Sequence variation at a minibinder interface with the hepatic and glial cell adhesion molecule

The starting design is a 64-residue minibinder that lays two helices across the strands and adjoining loops of its target, the Ig-like V-type domain of human hepatic and glial cell adhesion molecule. Every structure and binding effect described here is computed, not measured.

Target: VNITSPVRLIHGTVGKSALLSVQYSSTSSDRPVVKWQLKRDKPVTVVQSIGTEVIGTLRPDYRDRIRLFENGSLLLSDLQLADEGTYEVEISITDDTFTGEKTINLTVD

Starting design: SDEDDVAFDMEFFGEVVATYIRMGRENNGISPAETRYKARRFSILFMRRQARKEAEAAARRAAQ

In silico complex, binder last:
């Protein structure tokens, strides 16, 4: 899986939204396994899915503030200062050979 | 810690596999045979991911 993003750094504003925009390509059209995480001293899961179907339980502080798109992009709404950091997406497709990875940095002012 | 990272990663793995199994039981467009195939394929991808993460961690320790 190859992941591309138009940006590596996004400047967000408290109370606004940030689109962590990515695209992926694979030799397979199967539904992807997608994981977004915030990489801190201890990683924090933002969302996990198969396709756009969320798996597991969303953290309460994300439940009403995220939207995952079919292309793997993540919309984070109502930005807070604590949202600042490095986000990593991993995309796996069972018929593909390798998991794709991409990071996007977010600042919040 | 490395131990917390392992637990974090294993929880992710378990949830994906459990979801494939649930999809097969609910007859959600996936047969039980197909769910076993997908779970096996994901397990291979996950093992490669874990190997890569271990190599990256070793490189970080060597650089200190």
């Amino acid at each position: 899986v190859n992941i591309t993003s138009p940006v590596r750094l996004i400047h967000g504003t408290v109370g606004k939204s940030a689109l962590l925009s990515v695209q992926y390509s694979s030799t397979s059209s199967d539904r992807p396994v997608v994981k977004w995480q915030l990489k801190r001293d201890k990683p924090v899961t933002v969302v996990q899915s198969i396709g756009t179907e969320v798996i597991g339980t969303l953290r309460p502080d994300y439940r009403d503030r995220i939207r995952l798109f079919e292309n793997g992009s993540l919309l984070l709404s109502d930005l807070q200062l604590a949202d600042e950091g490095t986000y990593e997406v991993e995309i796996s497709i069972t018929d593909d050979t390798f998991t794709g990875e991409k990071t996007i940095n977010l600042t919040v002012d | 810690s490395d131990e917390d990272d392992v637990a974090f990663d294993m929880e992710f793995f378990g949830e994906v596999v459990a979801t494939y199994i649930r999809m097969g039981r609910e007859n959600n467009g996936i047969s039980p045979a197909e769910t076993r195939y997908k779970a096996r394929r994901f397990s291979i991808l996950f093992m490669r991911r874990q190997a890569r993460k271990e190599a990256e961690a070793a490189a970080r320790r060597a650089a200190q």

The binder's first helix rests F8 and F12 around target K35, while its V16, T19, Y20 and M23 cover a hydrophobic patch formed by target V33, I50 and I55. The second helix meets target D30 and runs along target E90 to E101. Each design is made from, and compared with, the best one so far, called the working design.

F12I, in the first helix, is predicted to impair binding. The phenylalanine lies against target V33, K35 and Q48, whereas the isoleucine design cannot be placed reliably on the target. A shorter, branched hydrocarbon may lose the ring's packing while offering nothing in exchange.

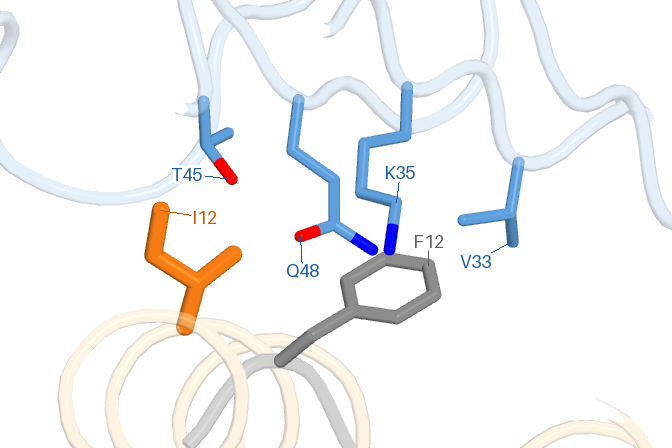
F12I beside target V33, K35, T45 and Q48, with the old side chain gray, the new one orange and target residues blue. Only one of the repeated predictions is pictured each time, with dashes for its possible hydrogen bonds; the text counts only contacts that most of the models share.

With K38Y, in the second helix, predicted affinity falls. The lysine forms a salt bridge with target loop residue D30, and the mutant has no dependable binding mode, plausibly because tyrosine lacks the complementary charge.

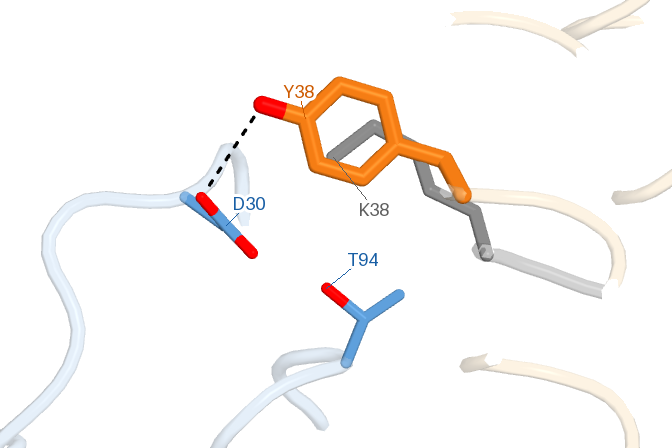
K38Y with target D30 and T94.

F8Y/Y37Q leaves predicted binding about the same. Binder F8 touches target K35, Q37 and P43 through T45, but tyrosine retains only P43. Binder position 37 loses its hydrogen bond to target D95. New salt bridges, from binder D9 to target K35 and binder R49 to target E88, may compensate.

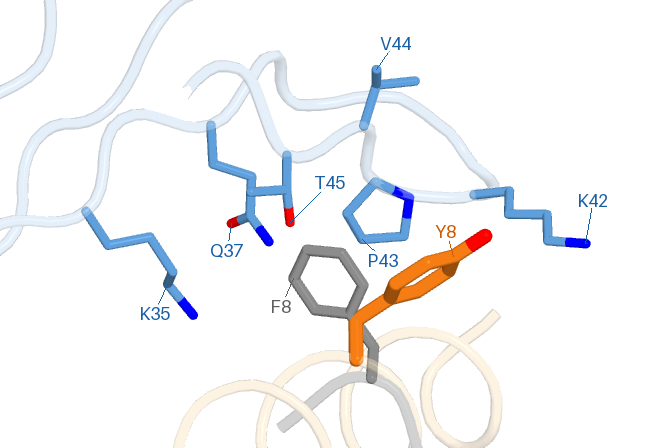
F8Y among target K35, Q37, P43, V44 and T45.

R41L is predicted to impair binding. This second-helix arginine leans on target T94 and hydrogen-bonds to its backbone. A leucine side chain cannot make that bond, which may be why the modelled complex becomes uncertain.

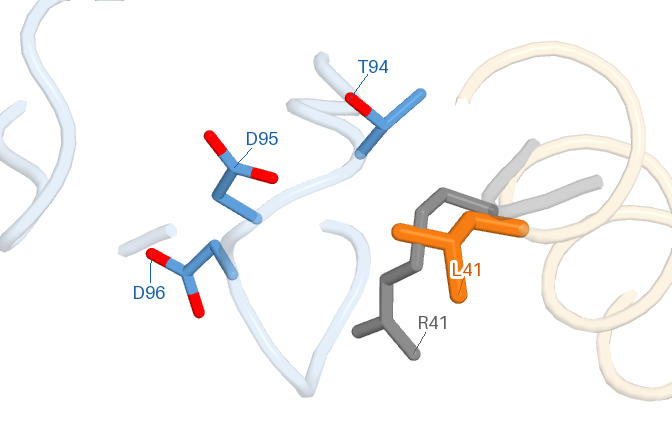
R41L beside target T94, D95 and D96.

Predicted affinity rises with F12D, which becomes the working design. Where the ring offers only packing, aspartate forms a salt bridge with target K35, a hydrogen bond to target T45 and a backbone hydrogen bond with target Q48. Binder D9 also pairs with that lysine, although binder E15 loses its bond to target Q48. These polar partners seem to repay the loss of the ring, as they cannot for isoleucine.

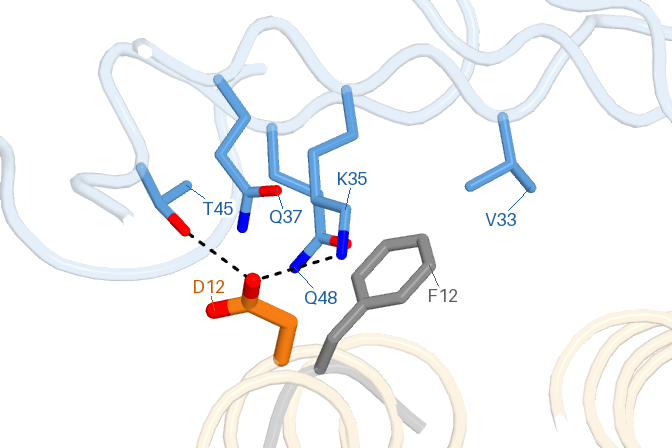
F12D with target V33, K35, Q37, T45 and Q48.

Y20W makes no appreciable difference to predicted affinity. Tryptophan keeps the tyrosine's contacts with target V33 and I50 and also reaches target T94, but the extra surface brings no evident benefit.

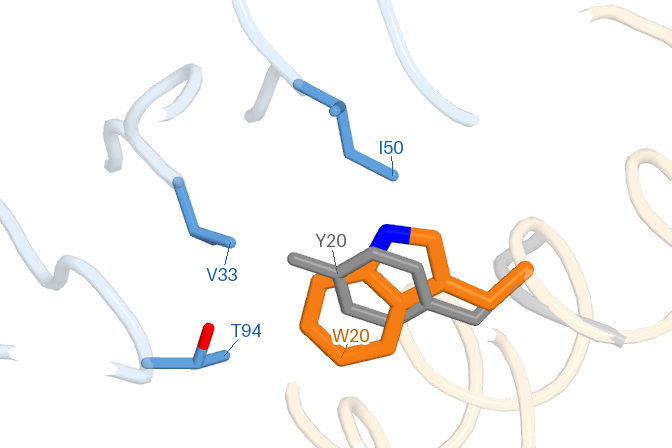
Y20W with target V33, I50 and T94.

Predicted binding also holds level with D12Y/Y20F. Binder Y12 lies against target K35 and Q48 without the aspartate's polar bonds, while binder F20 preserves the packing on target V33 and I50. The salt bridge thus appears replaceable, perhaps helped by a new backbone bond between binder S1 and target D41. The working design keeps D12 and Y20.

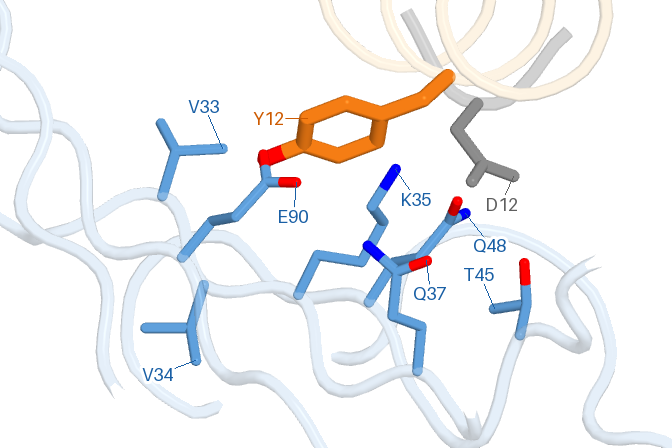
D12Y among target V33, K35, Q37, T45 and Q48.

D5Q is predicted to improve binding and is carried forward. Near the start of the first helix, aspartate only grazes target P43. Glutamine settles against that proline and hydrogen-bonds to target Q37, probably aided by its longer reach and an amide that both donates and accepts hydrogen bonds.

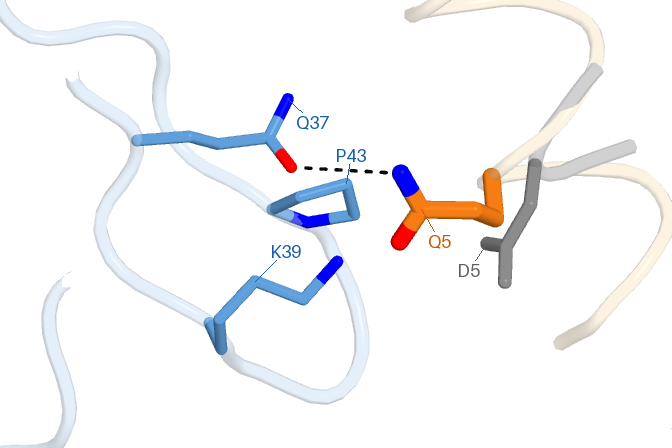
D5Q with target Q37, K39 and P43.

With K38T, predicted affinity falls sharply, and no convincing complex emerges. Threonine, like tyrosine, cannot reproduce the salt bridge to target D30. Losses with both a small and a large neutral residue suggest that the lysine's charge matters.

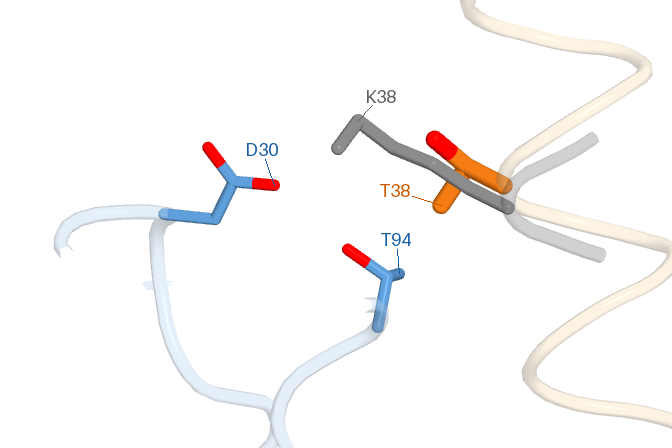
K38T beside target D30 and T94.

F8Q is predicted to improve binding greatly and joins the working design. The phenylalanine by now rests on target K42 and P43; glutamine keeps the proline contact and adds a hydrogen bond to target T45. Nearby, binder D4 meets target K42 and binder D9 bonds to target Q37. This largely polar surface seems better served by a flexible amide than by either aromatic ring.

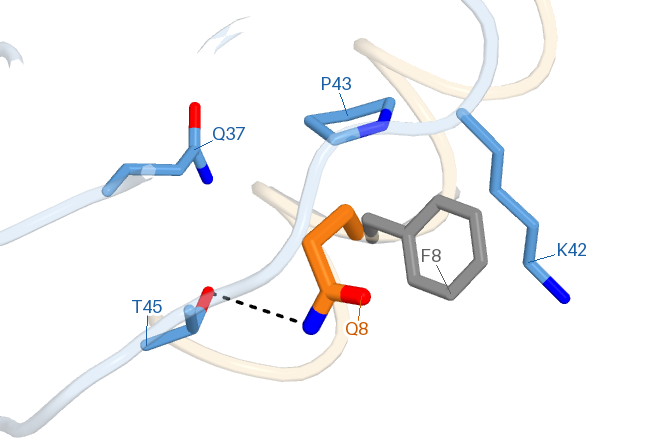
F8Q with target Q37, K42, P43 and T45.

Predicted affinity rises with A39I/R52E, and both second-helix mutations are kept. Binder position 39 has no lasting target contact before or after, while position 52 trades a salt bridge with target E101 for a glancing touch on target F98. Those changes do not explain the gain. New contacts from binder K38 and L45 to target T94, and binder R41 to the backbone of target D96, may contribute, but neither mutation can be credited alone.

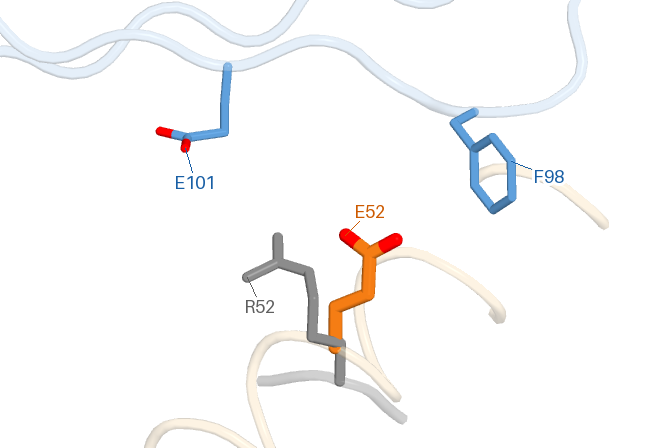
R52E with target F98 and E101.

V16Q/Y20N is predicted to impair binding severely. Binder V16 covers target V33 and I55, and binder Y20 covers target I50; with amides at both positions, the binder finds no trustworthy placement. Polar groups probably suit this hydrophobic patch poorly, though the two effects cannot be separated.

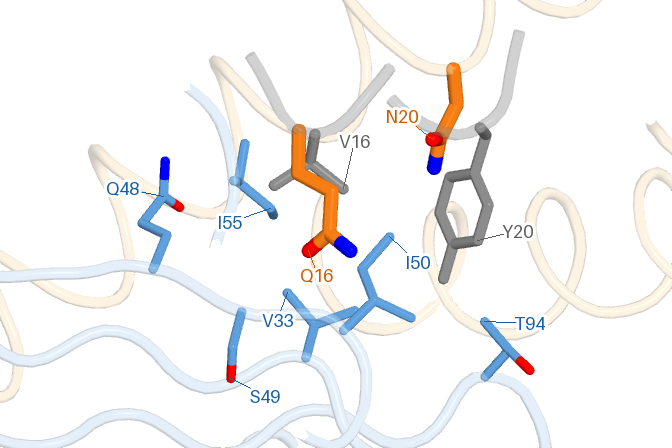
V16Q/Y20N laid onto the earlier design's pose, with target V33, I50 and I55.

For Q5L/R49Y, predicted affinity falls. Leucine still touches target P43 but gives up the glutamine's hydrogen bonds to target Q37 and K39. Tyrosine preserves the arginine's packing on target E90, T99 and E101, yet replaces salt bridges to target E88 and E90 with a hydrogen bond to E88. Either loss of polar pairing could be responsible.

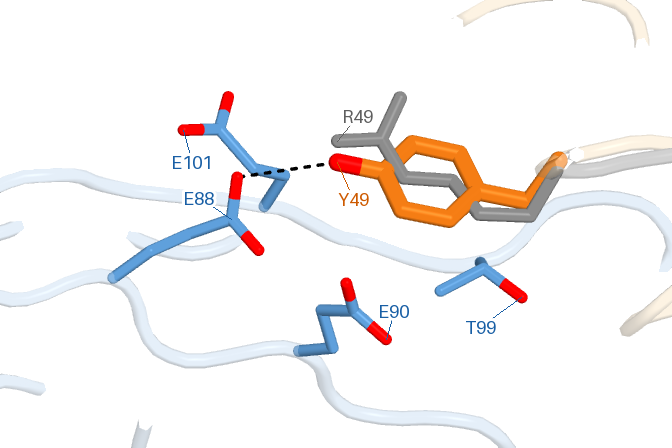
R49Y with target E88, E90, T99 and E101.

Y37Q on its own is predicted to be neutral. The hydrogen bond to target D95 disappears, and binder R41 shifts from the backbone of target T94 and D96 to a salt bridge with D95, possibly offsetting the loss.

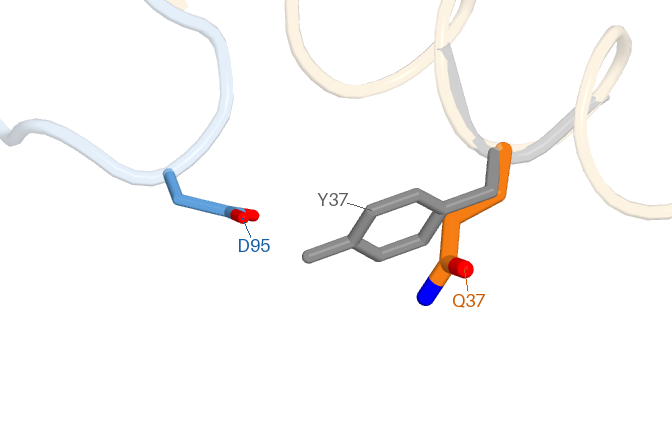
Y37Q beside target D95.

L45N/E52Q leaves predicted affinity essentially unchanged. The leucine's packing on target T94 and F98 gives way to asparagine hydrogen bonds with target S92 and the backbone of target I93 and D96. Binder position 52 loses its faint contact with target F98. The exchange appears roughly even, and neither mutation is retained.

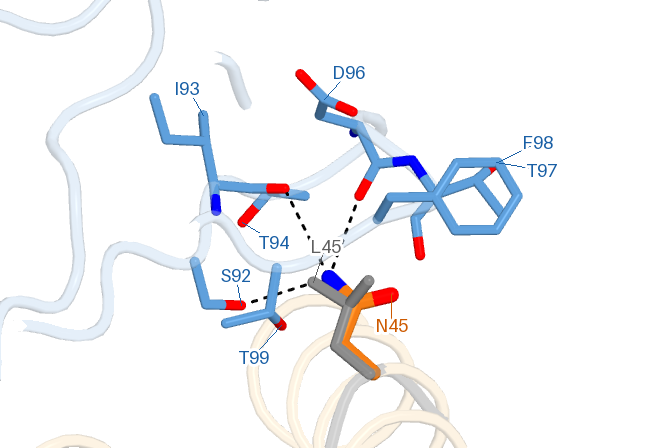
L45N among target S92, I93, T94, D96 and F98.

P32E has no clear effect on predicted binding. Neither residue engages the target persistently from this position early in the second helix.

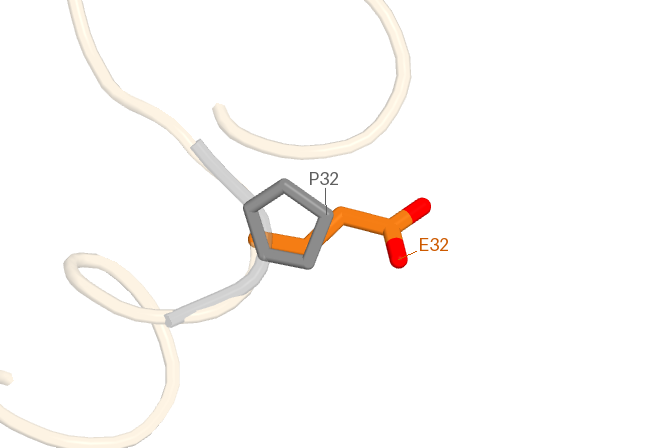
P32E, with no target residue near enough to draw.

Predicted affinity stays about level with M23I. Methionine lies against target I50, whereas isoleucine only brushes target I50 and E53, suggesting that close packing at this end of the patch contributes little.

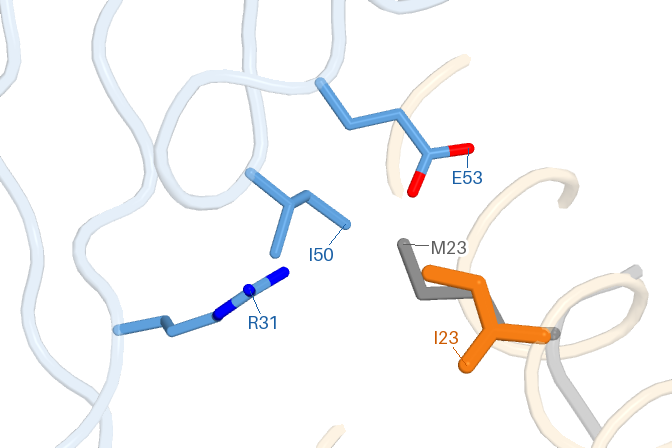
M23I with target R31, I50 and E53.

A57W is likewise neutral for predicted binding. Late in the second helix, even a bulky tryptophan makes no more lasting contact with the target than alanine does.

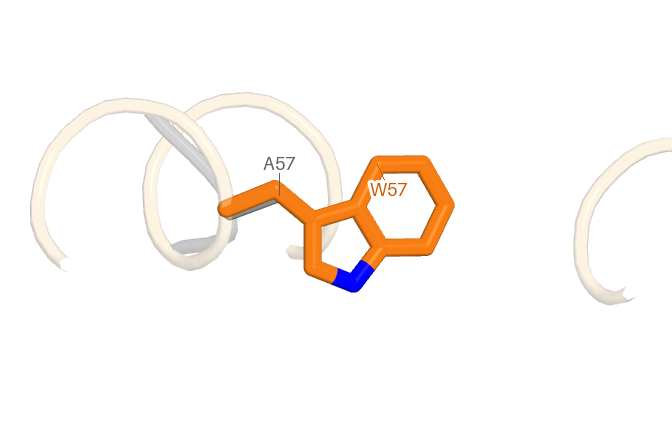
A57W, with no target residue close enough to show.

With M23R, predicted binding is much as before. Arginine maintains the contact with target I50 and adds a salt bridge to target E53, but it also approaches the positive target R31, so attraction and repulsion may cancel.

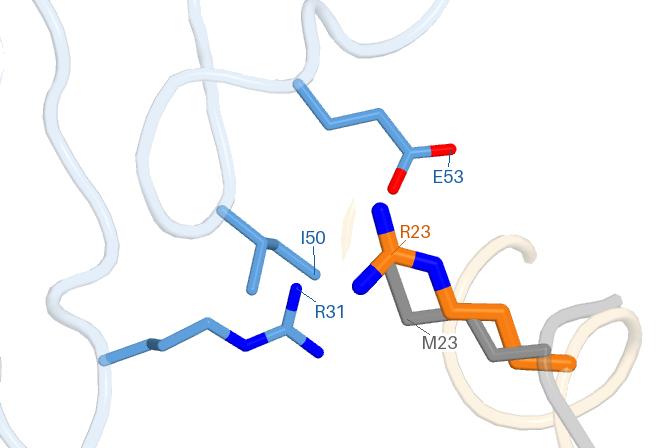
M23R beside target R31, I50 and E53.

The best design overall carries D5Q/F8Q/F12D/A39I/R52E. Its interface is modelled with confidence, and it is predicted to bind far better than the starting design.

Final design: SDEDQVAQDMEDFGEVVATYIRMGRENNGISPAETRYKIRRFSILFMRRQAEKEAEAAARRAAQ

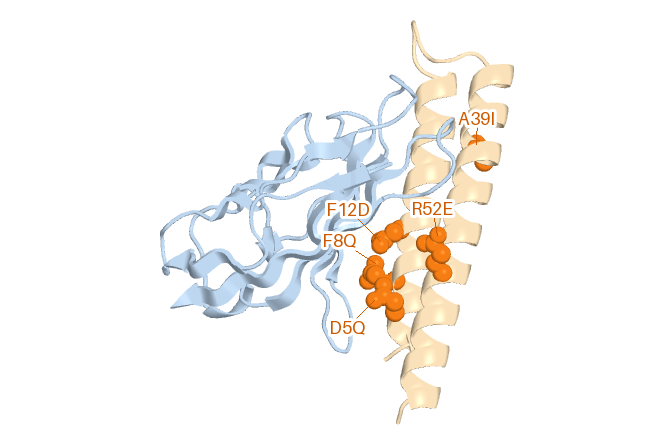
The final complex, with the target pale blue, the binder pale orange and side chains that differ from the start as orange spheres.

The predictions favor a first helix that changes character along its length. Facing target K35, Q37, K39 and T45, they prefer hydrogen-bonding glutamines at binder positions 5 and 8, and aspartate at 12 alongside D9; tyrosine at 12 is tolerated together with Y20F. Farther along, they favor hydrophobic cover for target V33, I50 and I55, with valine at binder position 16 and an aromatic ring at 20.

On the second helix, the predictions favor long, positive side chains: binder K38 for target D30, binder R41 for the loop around target T94 and, less certainly, binder R49 for target E88 and E90. Binder I39 and E52 are supported only as a pair, while binder positions 23, 32, 37, 45 and 57 accept the substitutions tried. The changes to avoid in the binder are isoleucine at 12, neutral replacements at 38 or 41, amides at 16 and 20 together, and the combined loss of polar pairing at 5 and 49.